A leucine in a loop of the target, an N-acetyltransferase from Eubacteriaceae, offered two kinds of contact: a nonpolar side chain to pack against and a backbone open to hydrogen bonding. All structures and binding outcomes described here were computed, and none was measured.

Target sequence: MADIQFRPEEMRAVALDGEKVIGECKVSASGRLWLLTHTEVDPAYSGQGIAGKLVDCVVEAARARGLKIHPLCDYAQKRFAVTKAYADVAK

Starting binder: SAEERFIRVNLRLFRRRLRRKNPALARRMAAFLRRNPEIARELRRLFEILVRYAREPRGEGGEEVSDAFMDRVIEIIVDSFLDLEEEARAARQ

A model of the two together, with the target as the first chain:
């Protein structure tokens, strides 16, 4: 089972298999807006819903901080378009 | 540097395209940002993030982001400007 955690010092959520990073979701901050620039999962771990969990983690981190997110990368745009639960942080 | 030139080229395109699409808004933004340099710096930083994003996946291609991506940049920057302008007005009241 992949462990998903947000690393504020790296401005990304990571998916971990033990100590191995197998996926990430990166943001760049501009004031109180996060730009979600990259979502990637190791192809060997595809089909397990990890990319969605990574975006969820970034969303939860932004929500806890009172911030907004604009999705730039293709995966994040699609995820935000279909996920009503993100509406409070979507900008 | 090549990155600084890329940002300058695309900032020129941004200003030209915004003026063509909405000249009144372009004038309003310019005036507000002259009076509010901290906000101008914040929006410039946002612009730089957006155009760097457009450059990185494509390597050393053209000097200009696509028209479609520039329209996205304009939407994001204008939306952020309007929020920051409103926040500044509310803070003075």
């Amino acid at each position: 089972m992949a462990d998903i955690q947000f690393r504020p010092e790296e401005m990304r959520a990571v998916a971990l298999d033990g100590e191995k990073v197998i996926g990430e979701c990166k943001v760049s901050a501009s004031g109180r807006l996060w730009l979600l620039t990259h979502t990637e999962v190791d192809p060997a771990y595809s089909g397990q819903g990890i990319a969605g969990k990574l975006v969820d983690c970034v969303v939860e981190a932004a929500r806890a901080r009172g911030l907004k997110i604009h999705p730039l990368c293709d995966y994040a745009q699609k995820r935000f378009a279909v996920t009503k639960a993100y509406a409070d942080v979507a900008k | 540097s090549a990155e600084e030139r890329f940002i300058r080229v695309n900032l020129r395109l941004f200003r030209r395209r915004l003026r063509r699409k909405n000249p009144a808004l372009a004038r309003r933004m310019a005036a507000f940002l002259r009076r509010n340099p901290e906000i101008a710096r914040e929006l410039r930083r946002l612009f730089e993030i957006l155009v760097r994003y457009a450059r990185e996946p494509r390597g050393e291609g053209g000097e200009e982001v696509s028209d479609a991506f520039m329209d996205r940049v304009i939407e994001i920057i204008v939306d952020s400007f309007l929020d920051l302008e409103e926040e500044a007005r509310a803070a003075r009241q």

That leucine was target Leu72, which lay beside a strand surface bearing Leu33, Leu35 and Thr37. The binder, a 93-residue minibinder, met this site with its third and fourth helices. Every replacement below was made in the binder, and each trial was compared with its parent, the best design up to then.

## Trial 1: Positions 72 and 76

Arg72→Val/Ile76→Ser altered the fourth helix, where Arg72 grazed target His70, Pro71, Leu72 and Gln77, and Ile76 rested on His70. Predicted affinity was far lower, and no reliable binding pose emerged. The shorter side chains may have left target His70 uncovered.

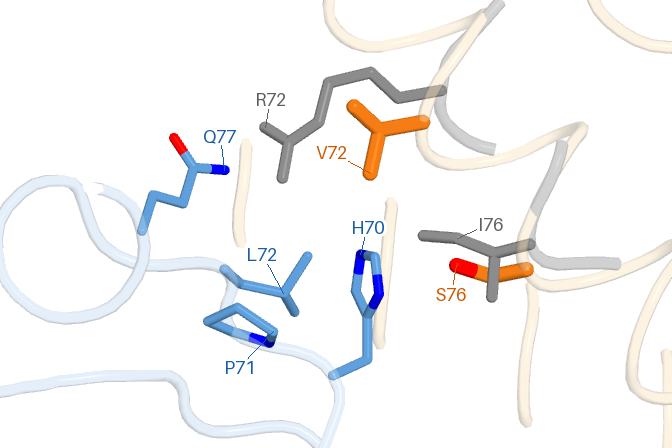
Arg72→Val/Ile76→Ser near target His70, Pro71, Leu72 and Gln77, with old side chains gray, new ones orange and target residues blue. Throughout, dashed lines are the polar contacts of just the one model drawn; the discussion ignores those that don't recur across predictions.

## Trial 2: Positions 49 and 72

Ile49→Met/Arg72→Tyr again replaced the arginine, along with a third-helix isoleucine lying against target Ser28 and Leu35. The pair was predicted to be severely damaging, and the binder's placement became uncertain. Flexible methionine may have fitted the strand less well than branched isoleucine, though the tyrosine could equally have been responsible.

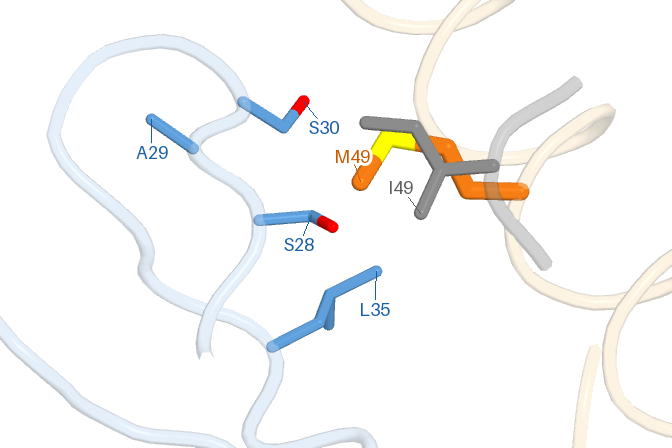
Ile49→Met beside target Ser28 and Leu35.

## Trial 3: Positions 31 and 57

Ala31→Arg/Pro57→Lys involved residues of the second and third helices with no lasting target contact. Predicted affinity increased, and this design became the parent. Arg31 made no steady contact, while Lys57 brushed target Thr37 and His38. Binder Glu42 gained a backbone hydrogen bond with target Ser30, and binder Arg45 bonded to the backbone of target Ala29. Removing a helix-disrupting proline may have seated the third helix better, but neither replacement was tested alone.

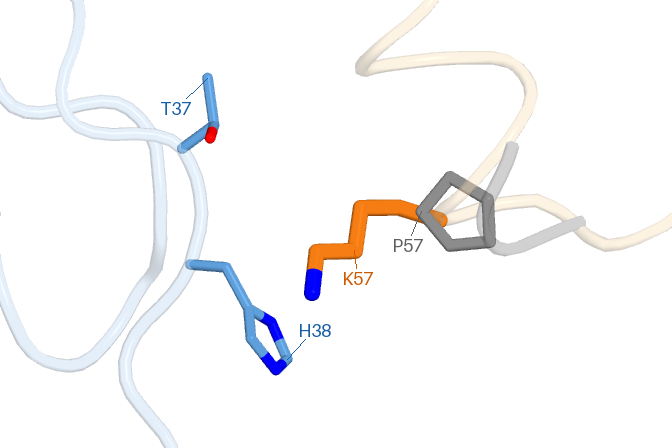
Pro57→Lys beside target Thr37 and His38.

## Trial 4: Positions 42, 46, 53 and 72

Glu42→Lys/Leu46→Met/Tyr53→Ile/Arg72→Glu spanned the interface. Glu42 met target Ser30 and Gly31, and Leu46 covered Ser30, Leu33 and Leu35. Binder Tyr53 lay over target Thr37, Leu72 and Cys73, hydrogen-bonding to the Leu72 backbone. The set was computed to be highly unfavorable, with no dependable pose. Losing the tyrosine's ring and hydroxyl was one plausible cause, and the charge reversals were another.

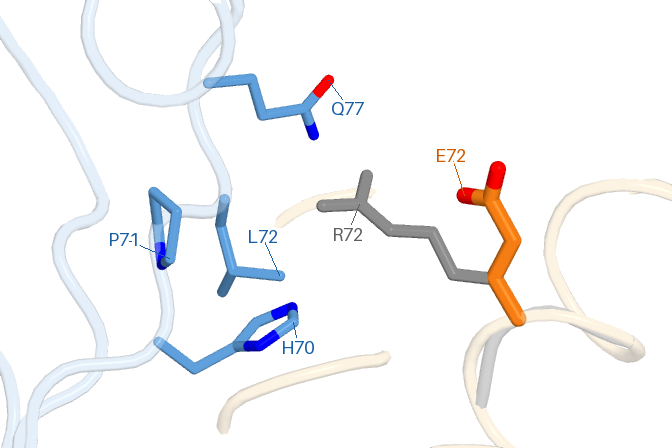
Arg72→Glu laid onto the parent's pose, near target His70, Pro71, Leu72 and Gln77.

## Trial 5: Positions 45, 46, 72 and 76

Arg45→Met/Leu46→Gln/Arg72→Met/Ile76→Lys affected the bond to target Ala29, the cover over Leu33 and Leu35, and the contacts around His70. Predicted affinity decreased sharply, leaving the binding mode unresolved. Polar glutamine and charged lysine were probably poor substitutes for hydrophobic packing residues.

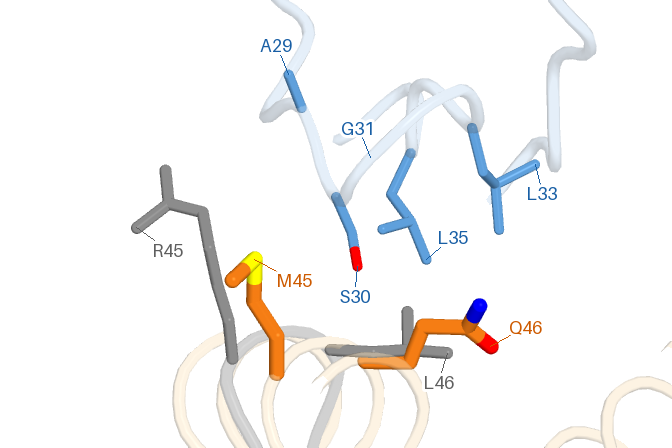
Leu46→Gln/Arg45→Met near target Ala29, Ser30, Leu33 and Leu35.

## Trial 6: Positions 45, 53, 76 and 83

Arg45→Gln/Tyr53→Phe/Ile76→Ser/Asp83→Glu changed residues that engaged target Ala29, Leu72, His70 and Lys91, respectively, the last through a salt bridge. Predicted affinity was much lower. Glu83 kept the salt bridge and Phe53 kept the ring packing, but the hydrogen bonds from positions 45 and 53 disappeared. Ser76 no longer held target His70, and binder Leu46 lost target Leu33. These losses probably added up.

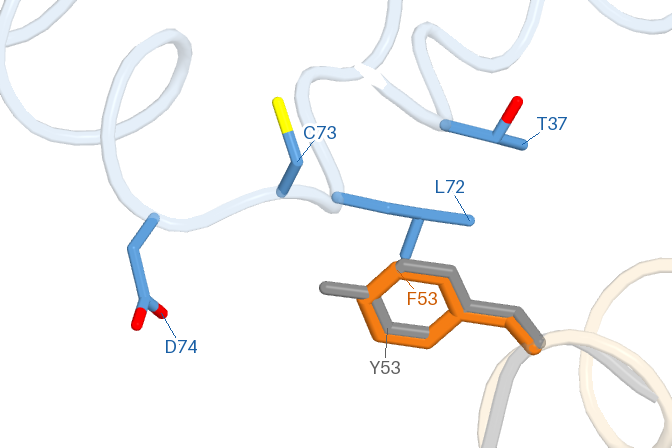
Tyr53→Phe beside target Thr37, Leu72 and Cys73.

## Trial 7: Positions 57 and 80

Lys57→Thr/Ser80→Ala replaced residues in light contact with the target, the lysine at Thr37 and His38 and the serine at Leu33. The change was computed to be unfavorable. Neither new residue kept a steady contact. Binder Leu50 gained packing on target Leu35, but the hydrogen bonds to target Ala29 and Ser30 were lost, suggesting a small shift of the third helix.

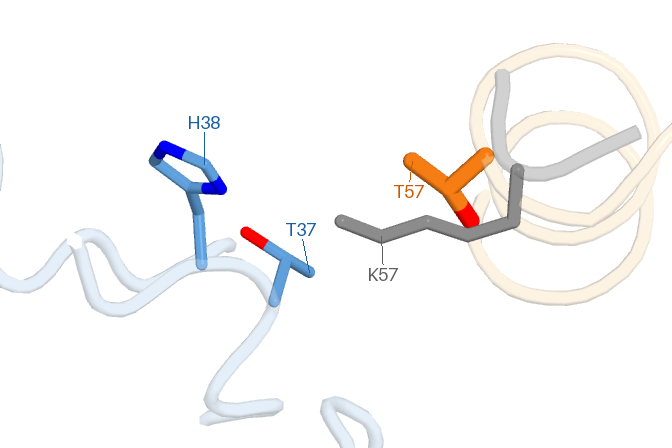
Lys57→Thr near target Thr37 and His38.

## Trial 8: Positions 49 and 72

Ile49→Asp/Arg72→Met returned to the residues facing target Leu35 and His70. This combination was predicted to be very damaging, and no convincing complex formed. Burying a carboxylate against a leucine would be costly, although the arginine's removal may also have mattered.

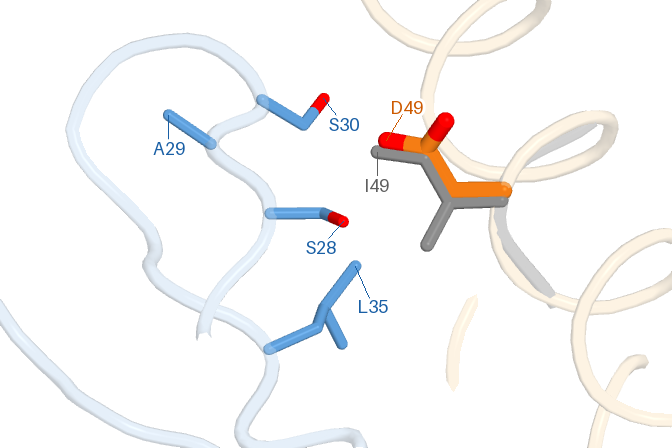
Ile49→Asp laid onto the parent's pose, beside target Ser28 and Leu35.

## Trial 9: Positions 24, 47, 69 and 92

Ala24→Glu/Phe47→Leu/Phe69→Trp/Arg92→Ala involved residues in the second, third and fourth helices, none in sustained contact with the target. Predicted affinity was far higher, and all were carried forward. Among the new residues only Trp69 engaged the target, packing on Leu72. Binder Glu42 also settled against target Ser30, and binder Lys57 against target His38. The larger indole ring plausibly reached nonpolar surface that phenylalanine had missed, but its share of the gain was not isolated.

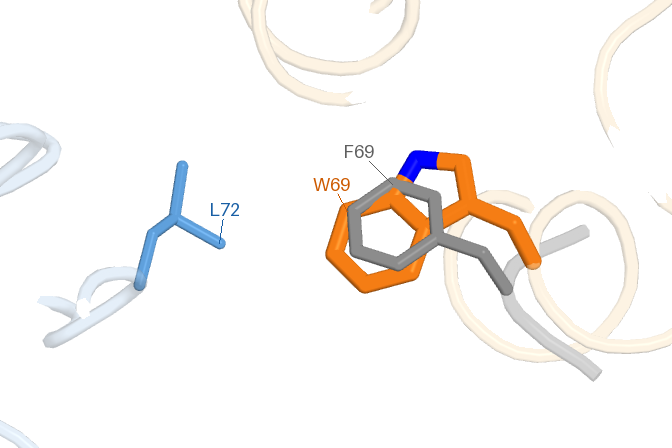
Phe69→Trp beside target Leu72.

## Trial 10: Positions 21, 22, 32 and 90

Lys21→Arg/Asn22→His/Phe32→Leu/Ala90→Arg changed residues in the first, second and fourth helices and a loop, all without regular target contacts. The set was predicted to be advantageous and gave the next parent. The new residues made no steady contacts either, so direct interactions did not explain the gain.

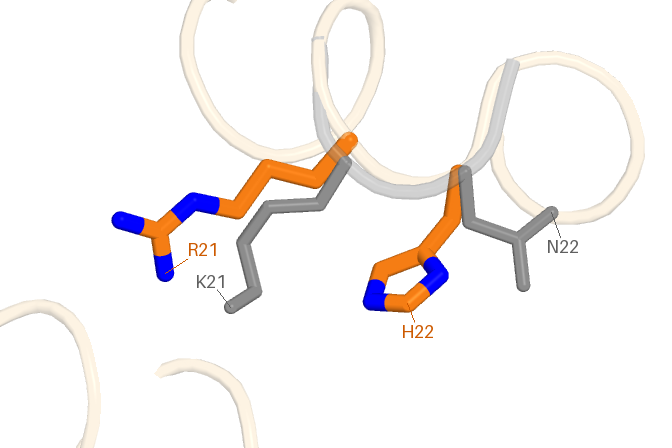
Lys21→Arg/Asn22→His, with no target residue near enough to be drawn.

## Trial 11: Positions 53 and 80

Tyr53→Phe/Ser80→Phe replaced the tyrosine, which now bonded to the backbone of both target Leu72 and Cys73, and a serine that skimmed target Lys91. Predicted affinity decreased. Phe53 retained the packing without the hydrogen bonds, while Phe80 rested on target Leu33. As in trial 6, the missing hydroxyl was a likely cost, though the added bulk at position 80 could have contributed.

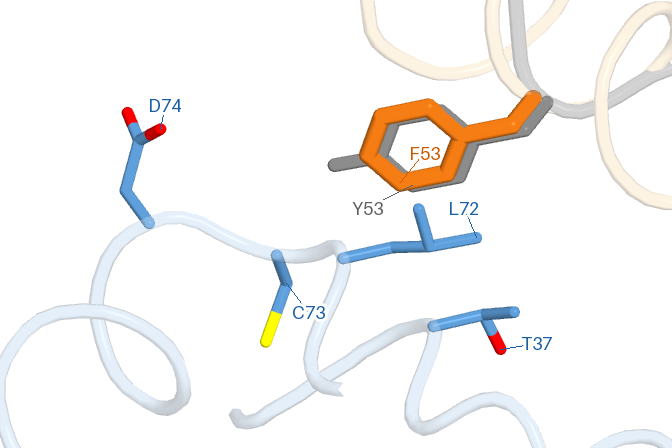
Tyr53→Phe against target Thr37, Leu72 and Cys73.

## Trial 12: Positions 46, 53, 57 and 83

Leu46→Tyr/Tyr53→Ser/Lys57→Asn/Asp83→Lys altered the contacts with target Leu35, Leu72, His38 and Lys91, including a hydrogen bond that Lys57 now made to His38. Predicted affinity was far lower, with no trustworthy pose. Serine was presumably too short to stand in for tyrosine, and Lys83 would have put like charges together at target Lys91.

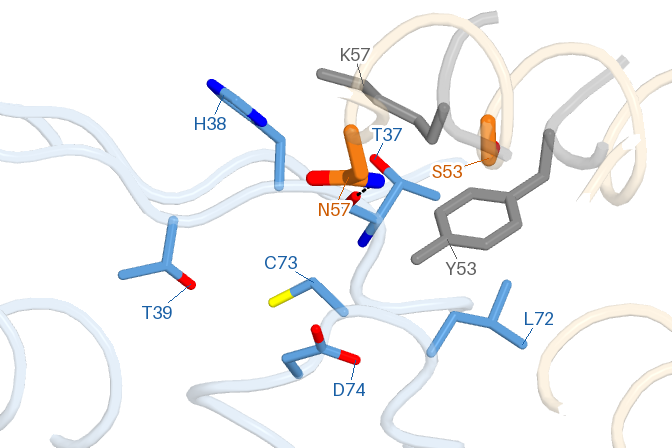
Tyr53→Ser/Lys57→Asn near target Thr37, His38, Leu72 and Cys73.

## Trial 13: Positions 42, 50, 76 and 83

Glu42→Ala/Leu50→Glu/Ile76→Phe/Asp83→Val included a central leucine that lay across target Leu35 and Leu72. The other residues met target Ser30, His70 and Lys91. The result was computed to be strongly unfavorable, and the binder found no well-defined position. Glu50 probably brought charge between the target leucines, while Val83 could form no salt bridge.

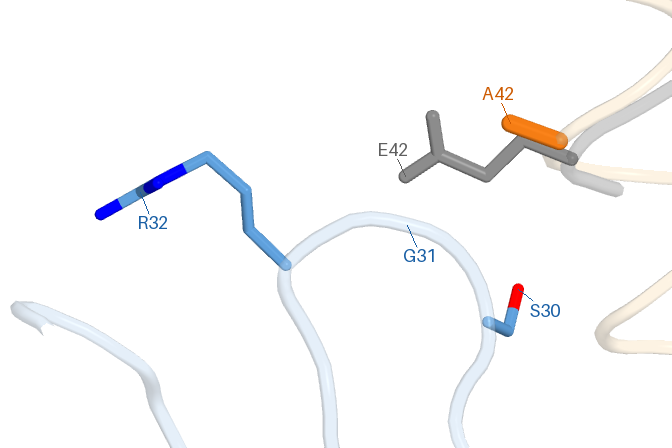
Glu42→Ala laid onto the parent's pose, near target Ser30, Gly31 and Arg32.

## Trial 14: Positions 45, 53, 69 and 79

Arg45→Trp/Tyr53→Val/Trp69→Gly/Asp79→Glu replaced the aromatic residues on target Leu72, an arginine now resting on target Ser30, and an aspartate paired with target Lys91. Predicted affinity decreased steeply, and the pose was indeterminate. Removing both rings likely exposed target Leu72, and glycine may have loosened the fourth helix.

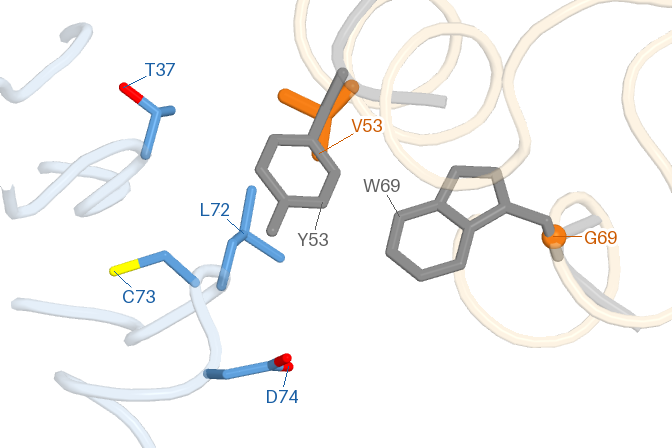
Tyr53→Val/Trp69→Gly laid onto the parent's pose, near target Thr37, Leu72 and Cys73.

## Trial 15: Positions 22, 57, 72 and 88

His22→Asn/Lys57→Pro/Arg72→Glu/Ala88→Val combined positions lacking steady contacts with Lys57 and Arg72, which hydrogen-bonded to target His38 and His70, respectively. These replacements were predicted to be highly damaging and yielded no credible pose. Proline cannot donate lysine's hydrogen bond, nor glutamate arginine's, so both links were probably lost.

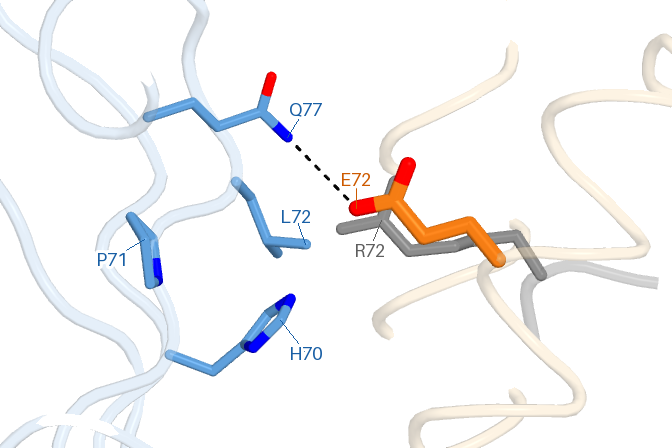
Arg72→Glu near target His70, Pro71, Leu72 and Gln77.

## Trial 16: Positions 42, 49, 76 and 80

Glu42→Asp/Ile49→Phe/Ile76→Thr/Ser80→Asn changed the residues next to target Ser30, Leu35, His70 and Lys91. Predicted affinity was much lower, and the arrangement of the complex was uncertain. Phenylalanine may have crowded the strand, while threonine offered target His70 less nonpolar surface.

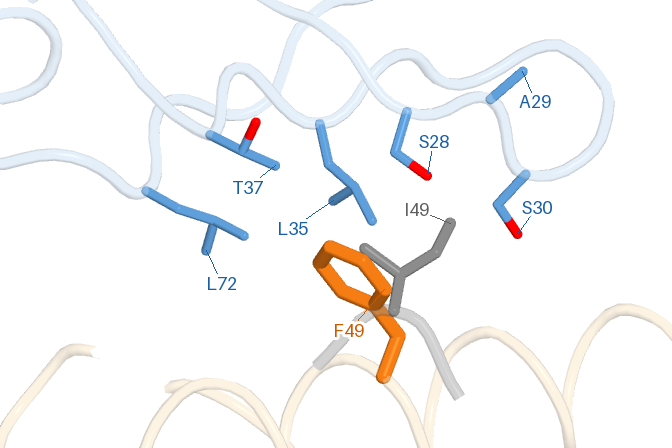
Ile49→Phe near target Ser28, Leu35, Thr37 and Leu72.

## Trial 17: Positions 45, 46, 57 and 72

Arg45→His/Leu46→Ala/Lys57→Gln/Arg72→Lys affected the packing on target Ser30, Leu33 and Leu35 and the bonds to His38 and His70. The set was computed to be very unfavorable. Lys72 preserved the bond to target His70 and packed against it, but His45 and Gln57 made only glancing contacts, and binder Asp79 lost its salt bridge. Ala46 made a backbone hydrogen bond with target Ser30 yet left the leucines uncovered, probably a poor exchange.

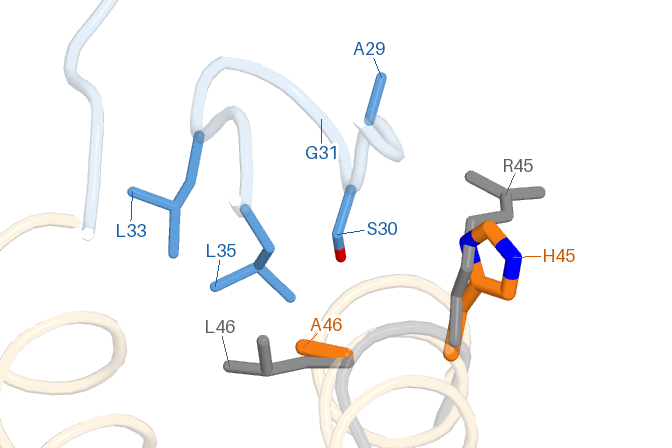
Leu46→Ala/Arg45→His near target Ala29, Ser30, Leu33 and Leu35.

## The resulting design

The best design came from trial 10 and combined the replacements of trials 3, 9 and 10. Its predicted affinity was far higher than that of the starting binder, and its interface was modelled with confidence.

Final binder: SAEERFIRVNLRLFRRRLRRRHPELARRMARLLRRNPEIARELRRLLEILVRYAREKRGEGGEEVSDAWMDRVIEIIVDSFLDLEEEARRAAQ

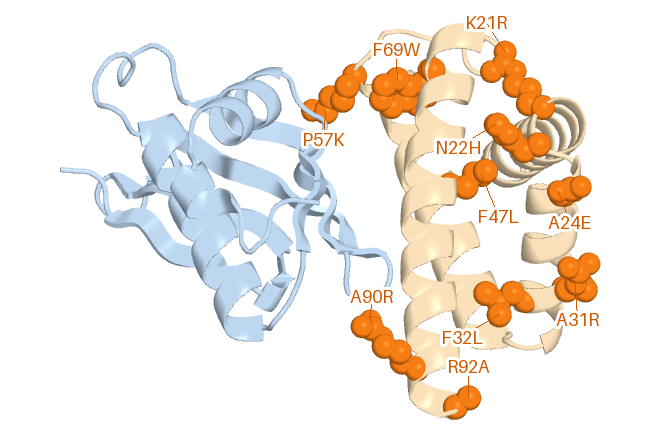
The final complex, with the target pale blue, the binder pale orange and side chains that differ from the start as orange spheres.

## What the target favored

Because replacements always came in groups, the preferences at single positions remain inferences. The predictions favored an aliphatic stripe of binder Leu46, Ile49 and Leu50 across target Leu33, Leu35 and Leu72, with binder Ile76 on target His70. Target Leu72 was best served by binder Trp69 and Tyr53, the tyrosine supplying both a ring for packing and a hydroxyl for the loop backbone.

Around this center, the predictions favored polar side chains: binder Glu42 and Arg45 at target Ser30, the long hydrogen-bond donors Lys57 and Arg72 at target His38 and His70, and the acidic Asp79 and Asp83 opposite target Lys91. They argued against putting polar, charged or differently shaped residues in the aliphatic stripe, removing the tyrosine hydroxyl, placing proline at position 57, and reversing the charge at position 72 or 83.